# Nanobody substitutions against a small CPxCG-related zinc finger protein

The target is a small CPxCG-related zinc finger protein.

Target sequence: MACSLCRSEQLAFPVPDVAREHLPDDRPGAALCTRCLAVEPVDDPPPERPVFSGSIPGFPDGEAGAIVACLFALVDSLALYRAEISALASEAERRGVDVLLLVDRLASTDGVEPYFDVSRRSRQLAQLLYE

Starting nanobody, numbered sequentially along the chain: QWQLVESGGGLVQAGGSLRLSCTASGFTVSDVIMGWYRQTAGNEREWVAWIYTGGNAMYADSVKGRFTISRDNAKNTVYLQMNSLKPEDTAVYYCAAFEGLWLPGGGGIYWGQGTPVTVSS

Computed backbone of the complex, before any changes:
Amino acid sequence: MACSLCRSEQLAFPVPDVAREHLPDDRPGAALCTRCLAVEPVDDPPPERPVFSGSIPGFPDGEAGAIVACLFALVDSLALYRAEISALASEAERRGVDVLLLVDRLASTDGVEPYFDVSRRSRQLAQLLYE
Amino acid sequence: QWQLVESGGGLVQAGGSLRLSCTASGFTVSDVIMGWYRQTAGNEREWVAWIYTGGNAMYADSVKGRFTISRDNAKNTVYLQMNSLKPEDTAVYYCAAFEGLWLPGGGGIYWGQGTPVTVSS
Repeated sequence: MACSLCRSEQLAFPVPDVAREHLPDDRPGAALCTRCLAVEPVDDPPPERPVFSGSIPGFPDGEAGAIVACLFALVDSLALYRAEISALASEAERRGVDVLLLVDRLASTDGVEPYFDVSRRSRQLAQLLYE
Repeated sequence: QWQLVESGGGLVQAGGSLRLSCTASGFTVSDVIMGWYRQTAGNEREWVAWIYTGGNAMYADSVKGRFTISRDNAKNTVYLQMNSLKPEDTAVYYCAAFEGLWLPGGGGIYWGQGTPVTVSS
């Protein structure tokens, strides 16, 4: 699959149940771009999650990784999805992911160029989660 | 009623330069991802460049080092500076605004009407 923004490879996965109520609709899957971290809805996802860290060094694996990917689907539309982004970040942090640290590490990873403004969105996320 | 109006296209000799402009209305260009695509007859639109909300840019390999996307927020305008043009760059160039990756009823890309660029050898 190819990313709509930068045409790089994507990792498709089923939306985890815990994330579904925070996404803007009920589409069953998502695809995470391995370069720009853009996340798009997918109508026919594979039944099992990929190993995210195999393609994106340092990316969380398992359900936590899928939740973080769902967060990345919305993060550049923060004004529209403040509550949903806060909820997804909290669900990821409940599973041991330091979201702010992760975003900073991914932005420094060779081959990863996030589609969202890391400095701006990190500040906004910090305000939502800790202030 | 998002609108995108491209300008600056035309005929130029190989090795020459053009600057394309895209003026937006109905939204602020710094609030969304803006980009340029191009299309030749009989082919699908090809991605050329994106400028992210924070101002960082990404380019297709075929144009890296020759094209520069930039933004003037005061004029609500995005530019594509095209240098060292080749006949292969001949296409209709479209400005694009990306409404979002995951929106109710489907997100999408808003398009301008396009500005033709012809690079002669």

The structures and binding outcomes described here are all computed predictions, not measurements.

## Round 1: Y to N at position 52, G to D at position 100

With these substitutions, the binder is predicted to hold the target far more tightly than the starting design does. In CDR2, Y52 rests against target Y115, whereas the smaller N52 hydrogen-bonds to that residue's backbone. Position 100, in CDR3, makes no steady contact before or after. The new bond is a plausible cause, although the pair cannot be separated here. Both substitutions carry forward.

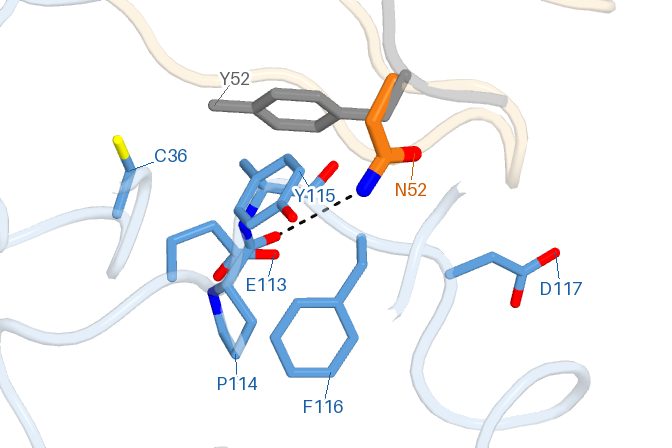
Y to N at position 52 near target P114, Y115 and F116, with the old side chain gray, the new one orange and target residues blue. Each close-up shows one of several predicted models, with close polar atoms joined by dashes; the discussion ignores those that don't recur across predictions.

## Round 2: F to K at position 98

With lysine in place, the modelled binder falls far short of the best design so far. F98, in CDR3, lies against target L5, but the variant yields no reliable binding geometry. A charged side chain probably suits this nonpolar contact poorly. F98 stays.

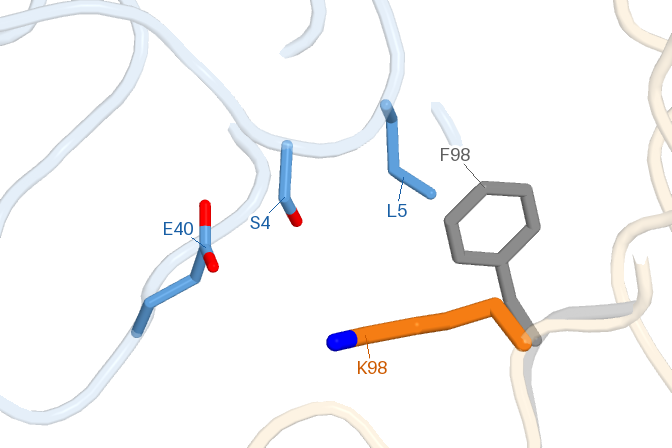
F to K at position 98, with target S4, L5 and E40.

## Round 3: G to S at position 54

Predicted affinity following this CDR2 substitution turns out lower. G54 only grazes target D117, while serine presses against it and adds a hydrogen bond. These added contacts do not explain the loss, and the substitution is dropped.

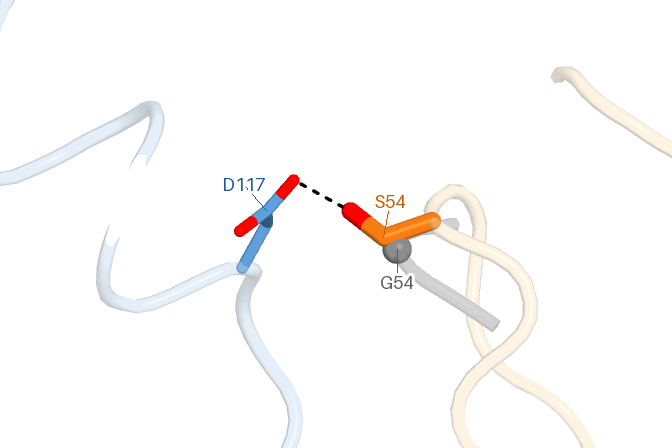
G to S at position 54, beside target D117.

## Round 4: N to L at position 52, L to Y at position 101, P to T at position 104

Relative to the best design so far, this combination is predicted to strongly disfavor complex formation. Beforehand, binder N52 bonds to the backbone of target Y115, L101 meets target L5 and E40, and P104 meets target R27. The variant cannot be placed with confidence. Leucine's side chain cannot supply asparagine's hydrogen bond, but any of the three changes could be responsible. None is kept.

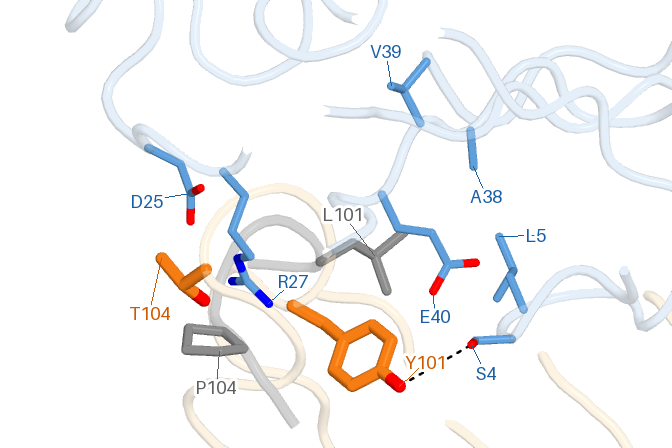
L to Y at position 101 and P to T at position 104, with target L5, D25, R27 and E40.

## Round 5: N to L at position 52, F to E at position 98

The model says this pair greatly weakens the interface. No dependable complex emerges, so the new contacts are unknown. A nonpolar side chain replaces the one bonding to target Y115, and a charge replaces the ring against target L5. Either mismatch could account for the result, and both substitutions are discarded.

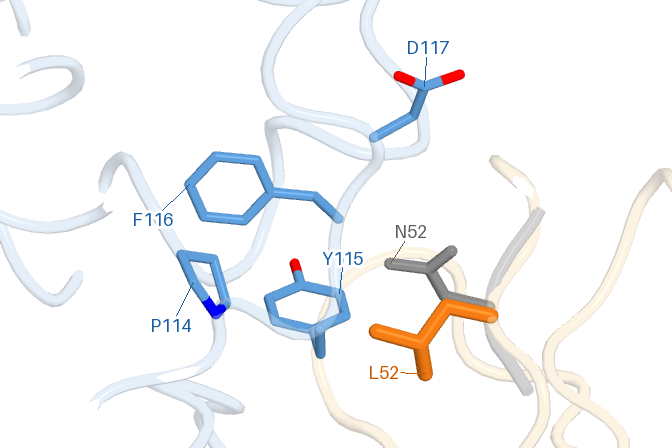
N to L at position 52, laid onto the earlier design's pose, with target P114, Y115, F116 and D117.

## Round 6: G to D at position 54, L to M at position 101, L to R at position 103

The computed outcome, compared with the best design so far, is a gain. Where glycine offers almost nothing, D54 forms salt bridges with R120 and R121 on a target helix, despite lying near the like charges of target D76 and D117. Position 101 keeps its contact with target E40 and trades target L5 for P41. Position 103 remains peripheral.

Elsewhere, binder T53 gains a hydrogen bond to target D76 and binder D100 gains one to target Y81, while binder W102 loses one to target D25. The salt bridges are an attractive explanation, but the credit belongs to the set. All three substitutions carry forward.

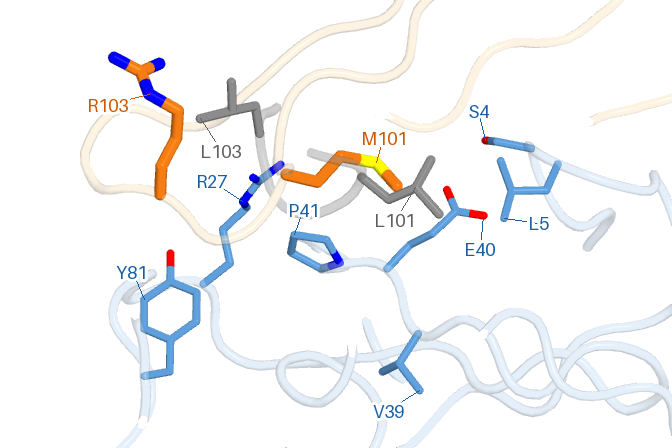
L to M at position 101 and L to R at position 103, with target L5, R27, E40, P41 and Y81.

## Round 7: N to Y at position 52

With tyrosine restored, the binder is expected to bind far less tightly. The hydrogen bond to the target backbone moves from Y115 to P114, and the ring lies against target Y115, F116 and D117. Meanwhile, framework residues Y37 and W47 lose bonds to the backbone of target S4 and L5, respectively. The bulky ring may shift how the binder sits, gaining local contact at a cost elsewhere. N52 stays, now supported by a substitution made alone.

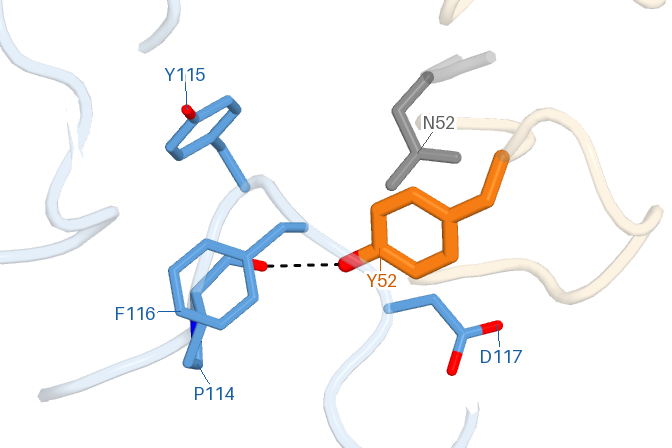
N to Y at position 52, with target P114, Y115, F116 and D117.

## Round 8: D to A at position 54, M to L at position 101

With these substitutions in place, the binder greatly underperforms the best design so far in the prediction. A54 still touches target D117 but cannot form the salt bridges to R120 and R121. Binder L101 returns to target L5, leaving E40 and P41. The result suggests that D54, M101 or both matter to the gain in round 6, and both are retained.

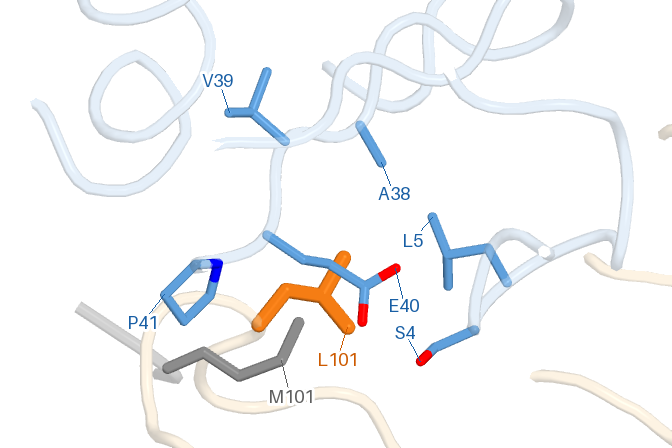
M to L at position 101, with target L5, V39, E40 and P41.

## Round 9: D to E at position 54

Computed affinity after lengthening this acidic side chain comes out lower. Like aspartate, E54 pairs with target R120 and R121, and it even avoids the close like-charge approach to target D117. The contacts therefore give no clear reason for the loss, though charge alone is evidently not enough. D54 stays.

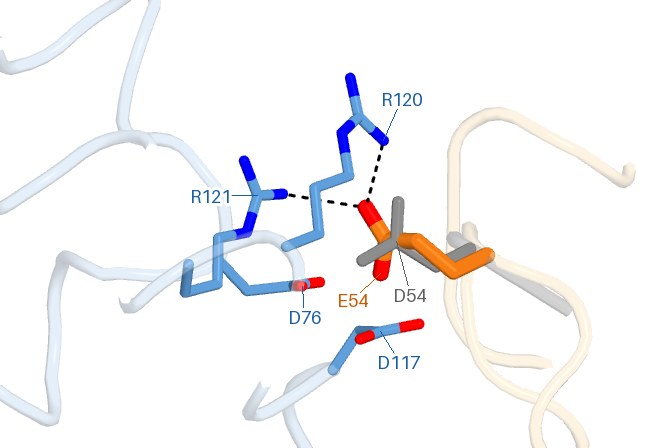
D to E at position 54, with target D76, D117, R120 and R121.

## Round 10: W to L at position 102

Against the best design so far, leucine seems to strongly disfavor the modelled complex. W102, in CDR3, occupies a largely nonpolar site that includes target L23, P24, A30, V39, P41, A73 and L74, and it hydrogen-bonds to the backbone of V39. Leucine keeps the main-chain bond to target D25 but reaches only P24, D25 and A73. It probably leaves the site underfilled, and it lacks the indole's hydrogen-bond donor. W102 stays.

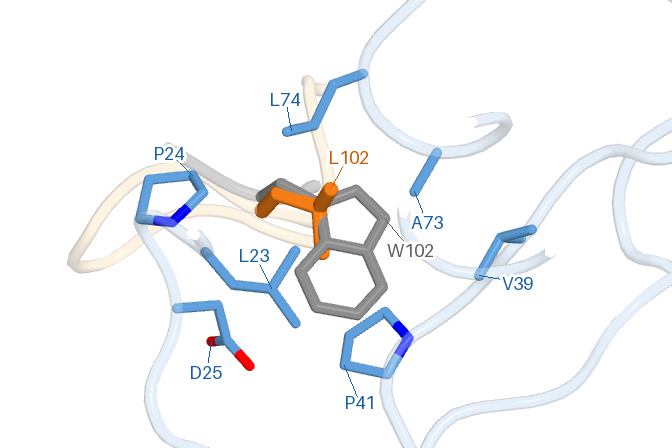
W to L at position 102, with target L23, P24, D25, V39, P41, A73 and L74.

## Round 11: F to Y at position 98

According to the model, the added hydroxyl weakens the interface. Tyrosine preserves phenylalanine's contacts with target S4 and L5 and adds a hydrogen bond to the S4 backbone, while binder D54 loses some contact with target R120. The bond may not repay the cost of taking a hydroxyl out of water. F98 is retained.

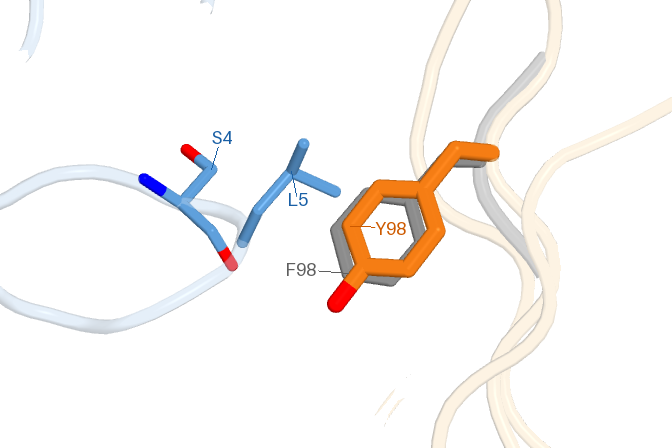
F to Y at position 98, with target S4 and L5.

## Round 12: F to L at position 98, W to F at position 102

The predicted outcome for this pair, set against the best design so far, is a large loss. The variant has no trustworthy placement on the target. Both side chains remain hydrophobic but shrink, and F102 cannot reproduce tryptophan's bond to target V39. Hydrophobic character alone seems insufficient at one or both positions. Neither substitution is kept.

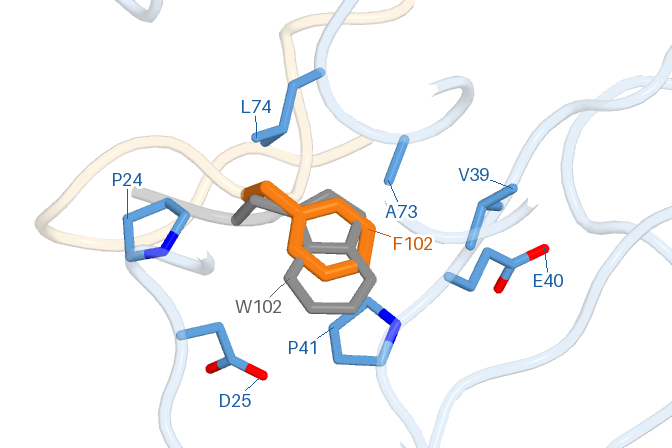
W to F at position 102, with target P24, V39, P41, A73 and L74.

## Round 13: Y to F at position 59

With this CDR2 substitution, the binder is predicted to bind about as tightly as before. Either ring only brushes target R35, so the hydroxyl appears to contribute little to recognition. The design keeps Y59.

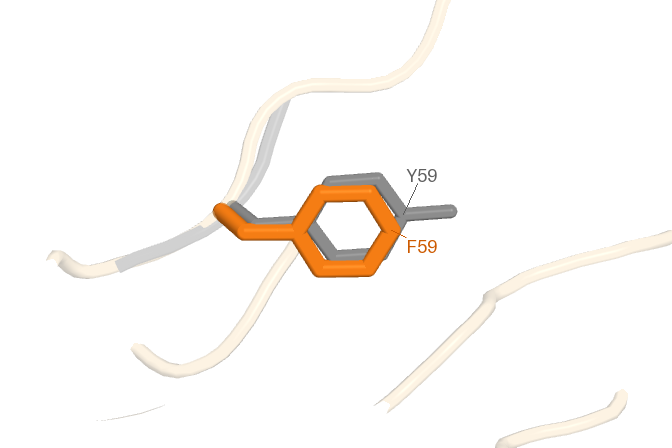
Y to F at position 59, with no target residue close enough to be drawn.

## Round 14: M to H at position 58

With histidine in place, the modelled binder roughly matches the best design so far. M58, in CDR2, contacts target R35 and E113, while H58 keeps only E113. Binder W47 picks up contact with R35, which may compensate. With no clear advantage to the change, M58 stays.

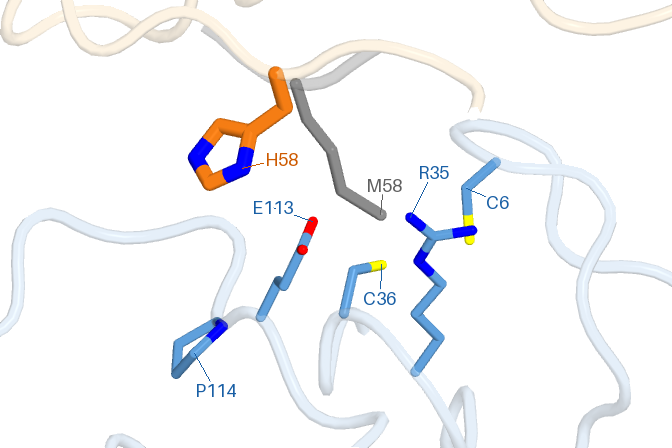
M to H at position 58, with target R35, C36 and E113.

## Round 15: W to I at position 50

Predicted affinity following this CDR2 substitution turns out higher. W50 spans target L5 and Y115, whereas isoleucine touches only L5. Around it, binder Y37, W47 and M58 gain contact with target L5, R35 and C36, respectively, although W47 loses its bond to the L5 backbone and M58 leaves R35. The smaller hydrophobic side chain may let its neighbors settle more favorably. I50 carries forward.

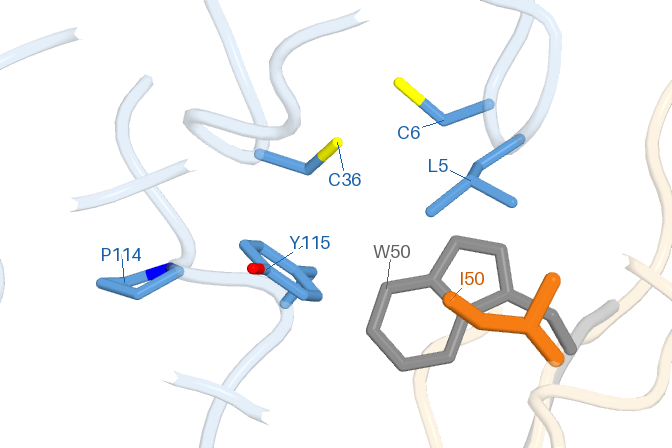
W to I at position 50, with target L5, C6, C36 and Y115.

## Round 16: F to L at position 98, D to N at position 100

Relative to the best design so far, this pair is computed to strongly disfavor binding. L98 still meets target S4 and L5, though without an aromatic face. D100 lies against target Y81 and hydrogen-bonds to it, while the neutral N100 scarcely reaches it. Losing the ring, the stronger hydrogen-bond acceptor or both could explain the result. Neither substitution is kept.

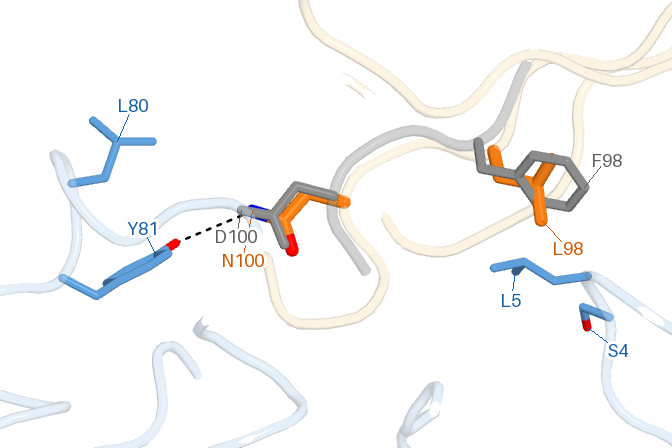
F to L at position 98 and D to N at position 100, with target S4, L5, L80 and Y81.

## Round 17: W to L at position 102, alongside I50

The model says this substitution greatly weakens the interface here too. Leucine touches target P24, P41 and A73 and keeps the main-chain bond to D25, but loses tryptophan's bond to V39 and its reach to L23, A30 and L74. Agreement across two backgrounds supports reading W102 as an anchor, and it stays.

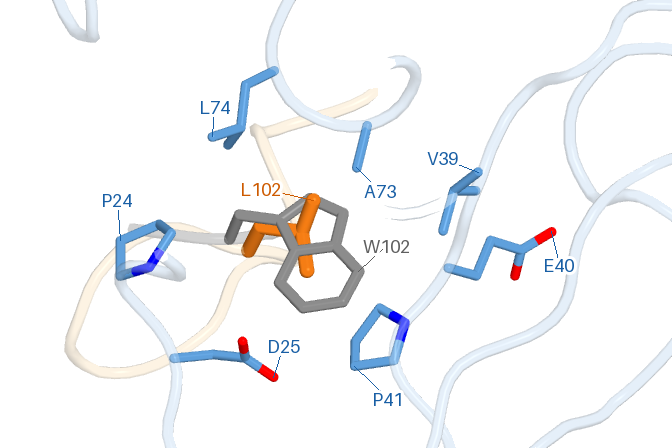
W to L at position 102, with target P24, D25, V39, P41, A73 and L74.

## Round 18: Y to F at position 59, D to E at position 100, I to P at position 109

The computed outcome, with the best design so far as the comparison, is a large loss. Position 59 remains marginal. E100 preserves aspartate's contacts with target Y81 and adds a hydrogen bond to target S77, while P109 loses isoleucine's faint contact with target S4. These contacts do not explain the drop. Since F59 alone makes little difference in round 13, suspicion falls on the longer acid or on proline constraining the CDR3 backbone. All three are discarded.

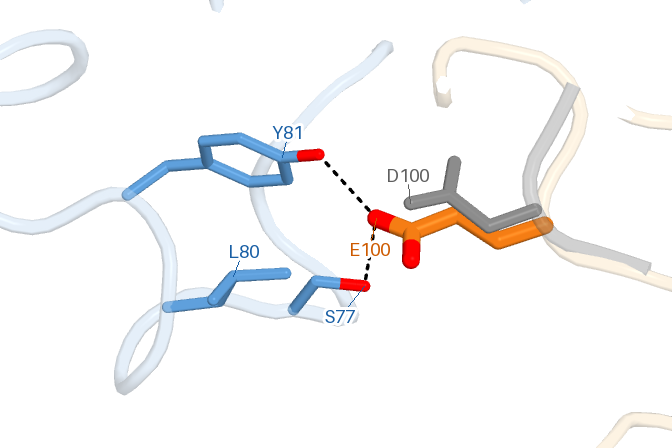
D to E at position 100, with target S77, L80 and Y81.

## The best design overall

The design from round 15 ranks highest and is predicted to bind far better than the start. It differs by I50, N52, D54, D100, M101 and R103.

Final sequence: QWQLVESGGGLVQAGGSLRLSCTASGFTVSDVIMGWYRQTAGNEREWVAIINTDGNAMYADSVKGRFTISRDNAKNTVYLQMNSLKPEDTAVYYCAAFEDMWRPGGGGIYWGQGTPVTVSS

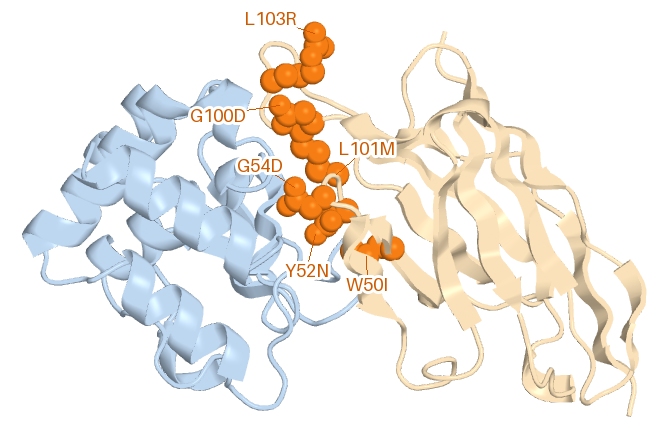
The whole final complex, with the target pale blue, the binder pale orange and side chains that differ from the start as orange spheres.

## What this target wants from a binder

The predictions favor two aromatic anchors in CDR3. Tryptophan at 102 fills the site around target V39, P41 and A73 while bonding to its backbone. Phenylalanine at 98 covers target S4 and L5, a loop also held by binder Y37, W47 and I50.

In CDR2, they favor compact side chains: isoleucine over tryptophan at 50, asparagine at 52 for the backbone of target Y115, and aspartate at 54 facing target R120 and R121. Aspartate at 100, beside target Y81, and methionine at 101, against target E40 and P41, belong to the favored design, but neither is tested alone, nor is the peripheral R103. Binder positions 58 and 59 tolerate histidine and phenylalanine, respectively.

The predictions argue against shrinking W102, adding charge or a hydroxyl at 98, placing tyrosine at 52, or using serine or glutamate at 54. They also caution against choosing a substitution merely because it adds a hydrogen bond, since several variants gain one and still rank lower.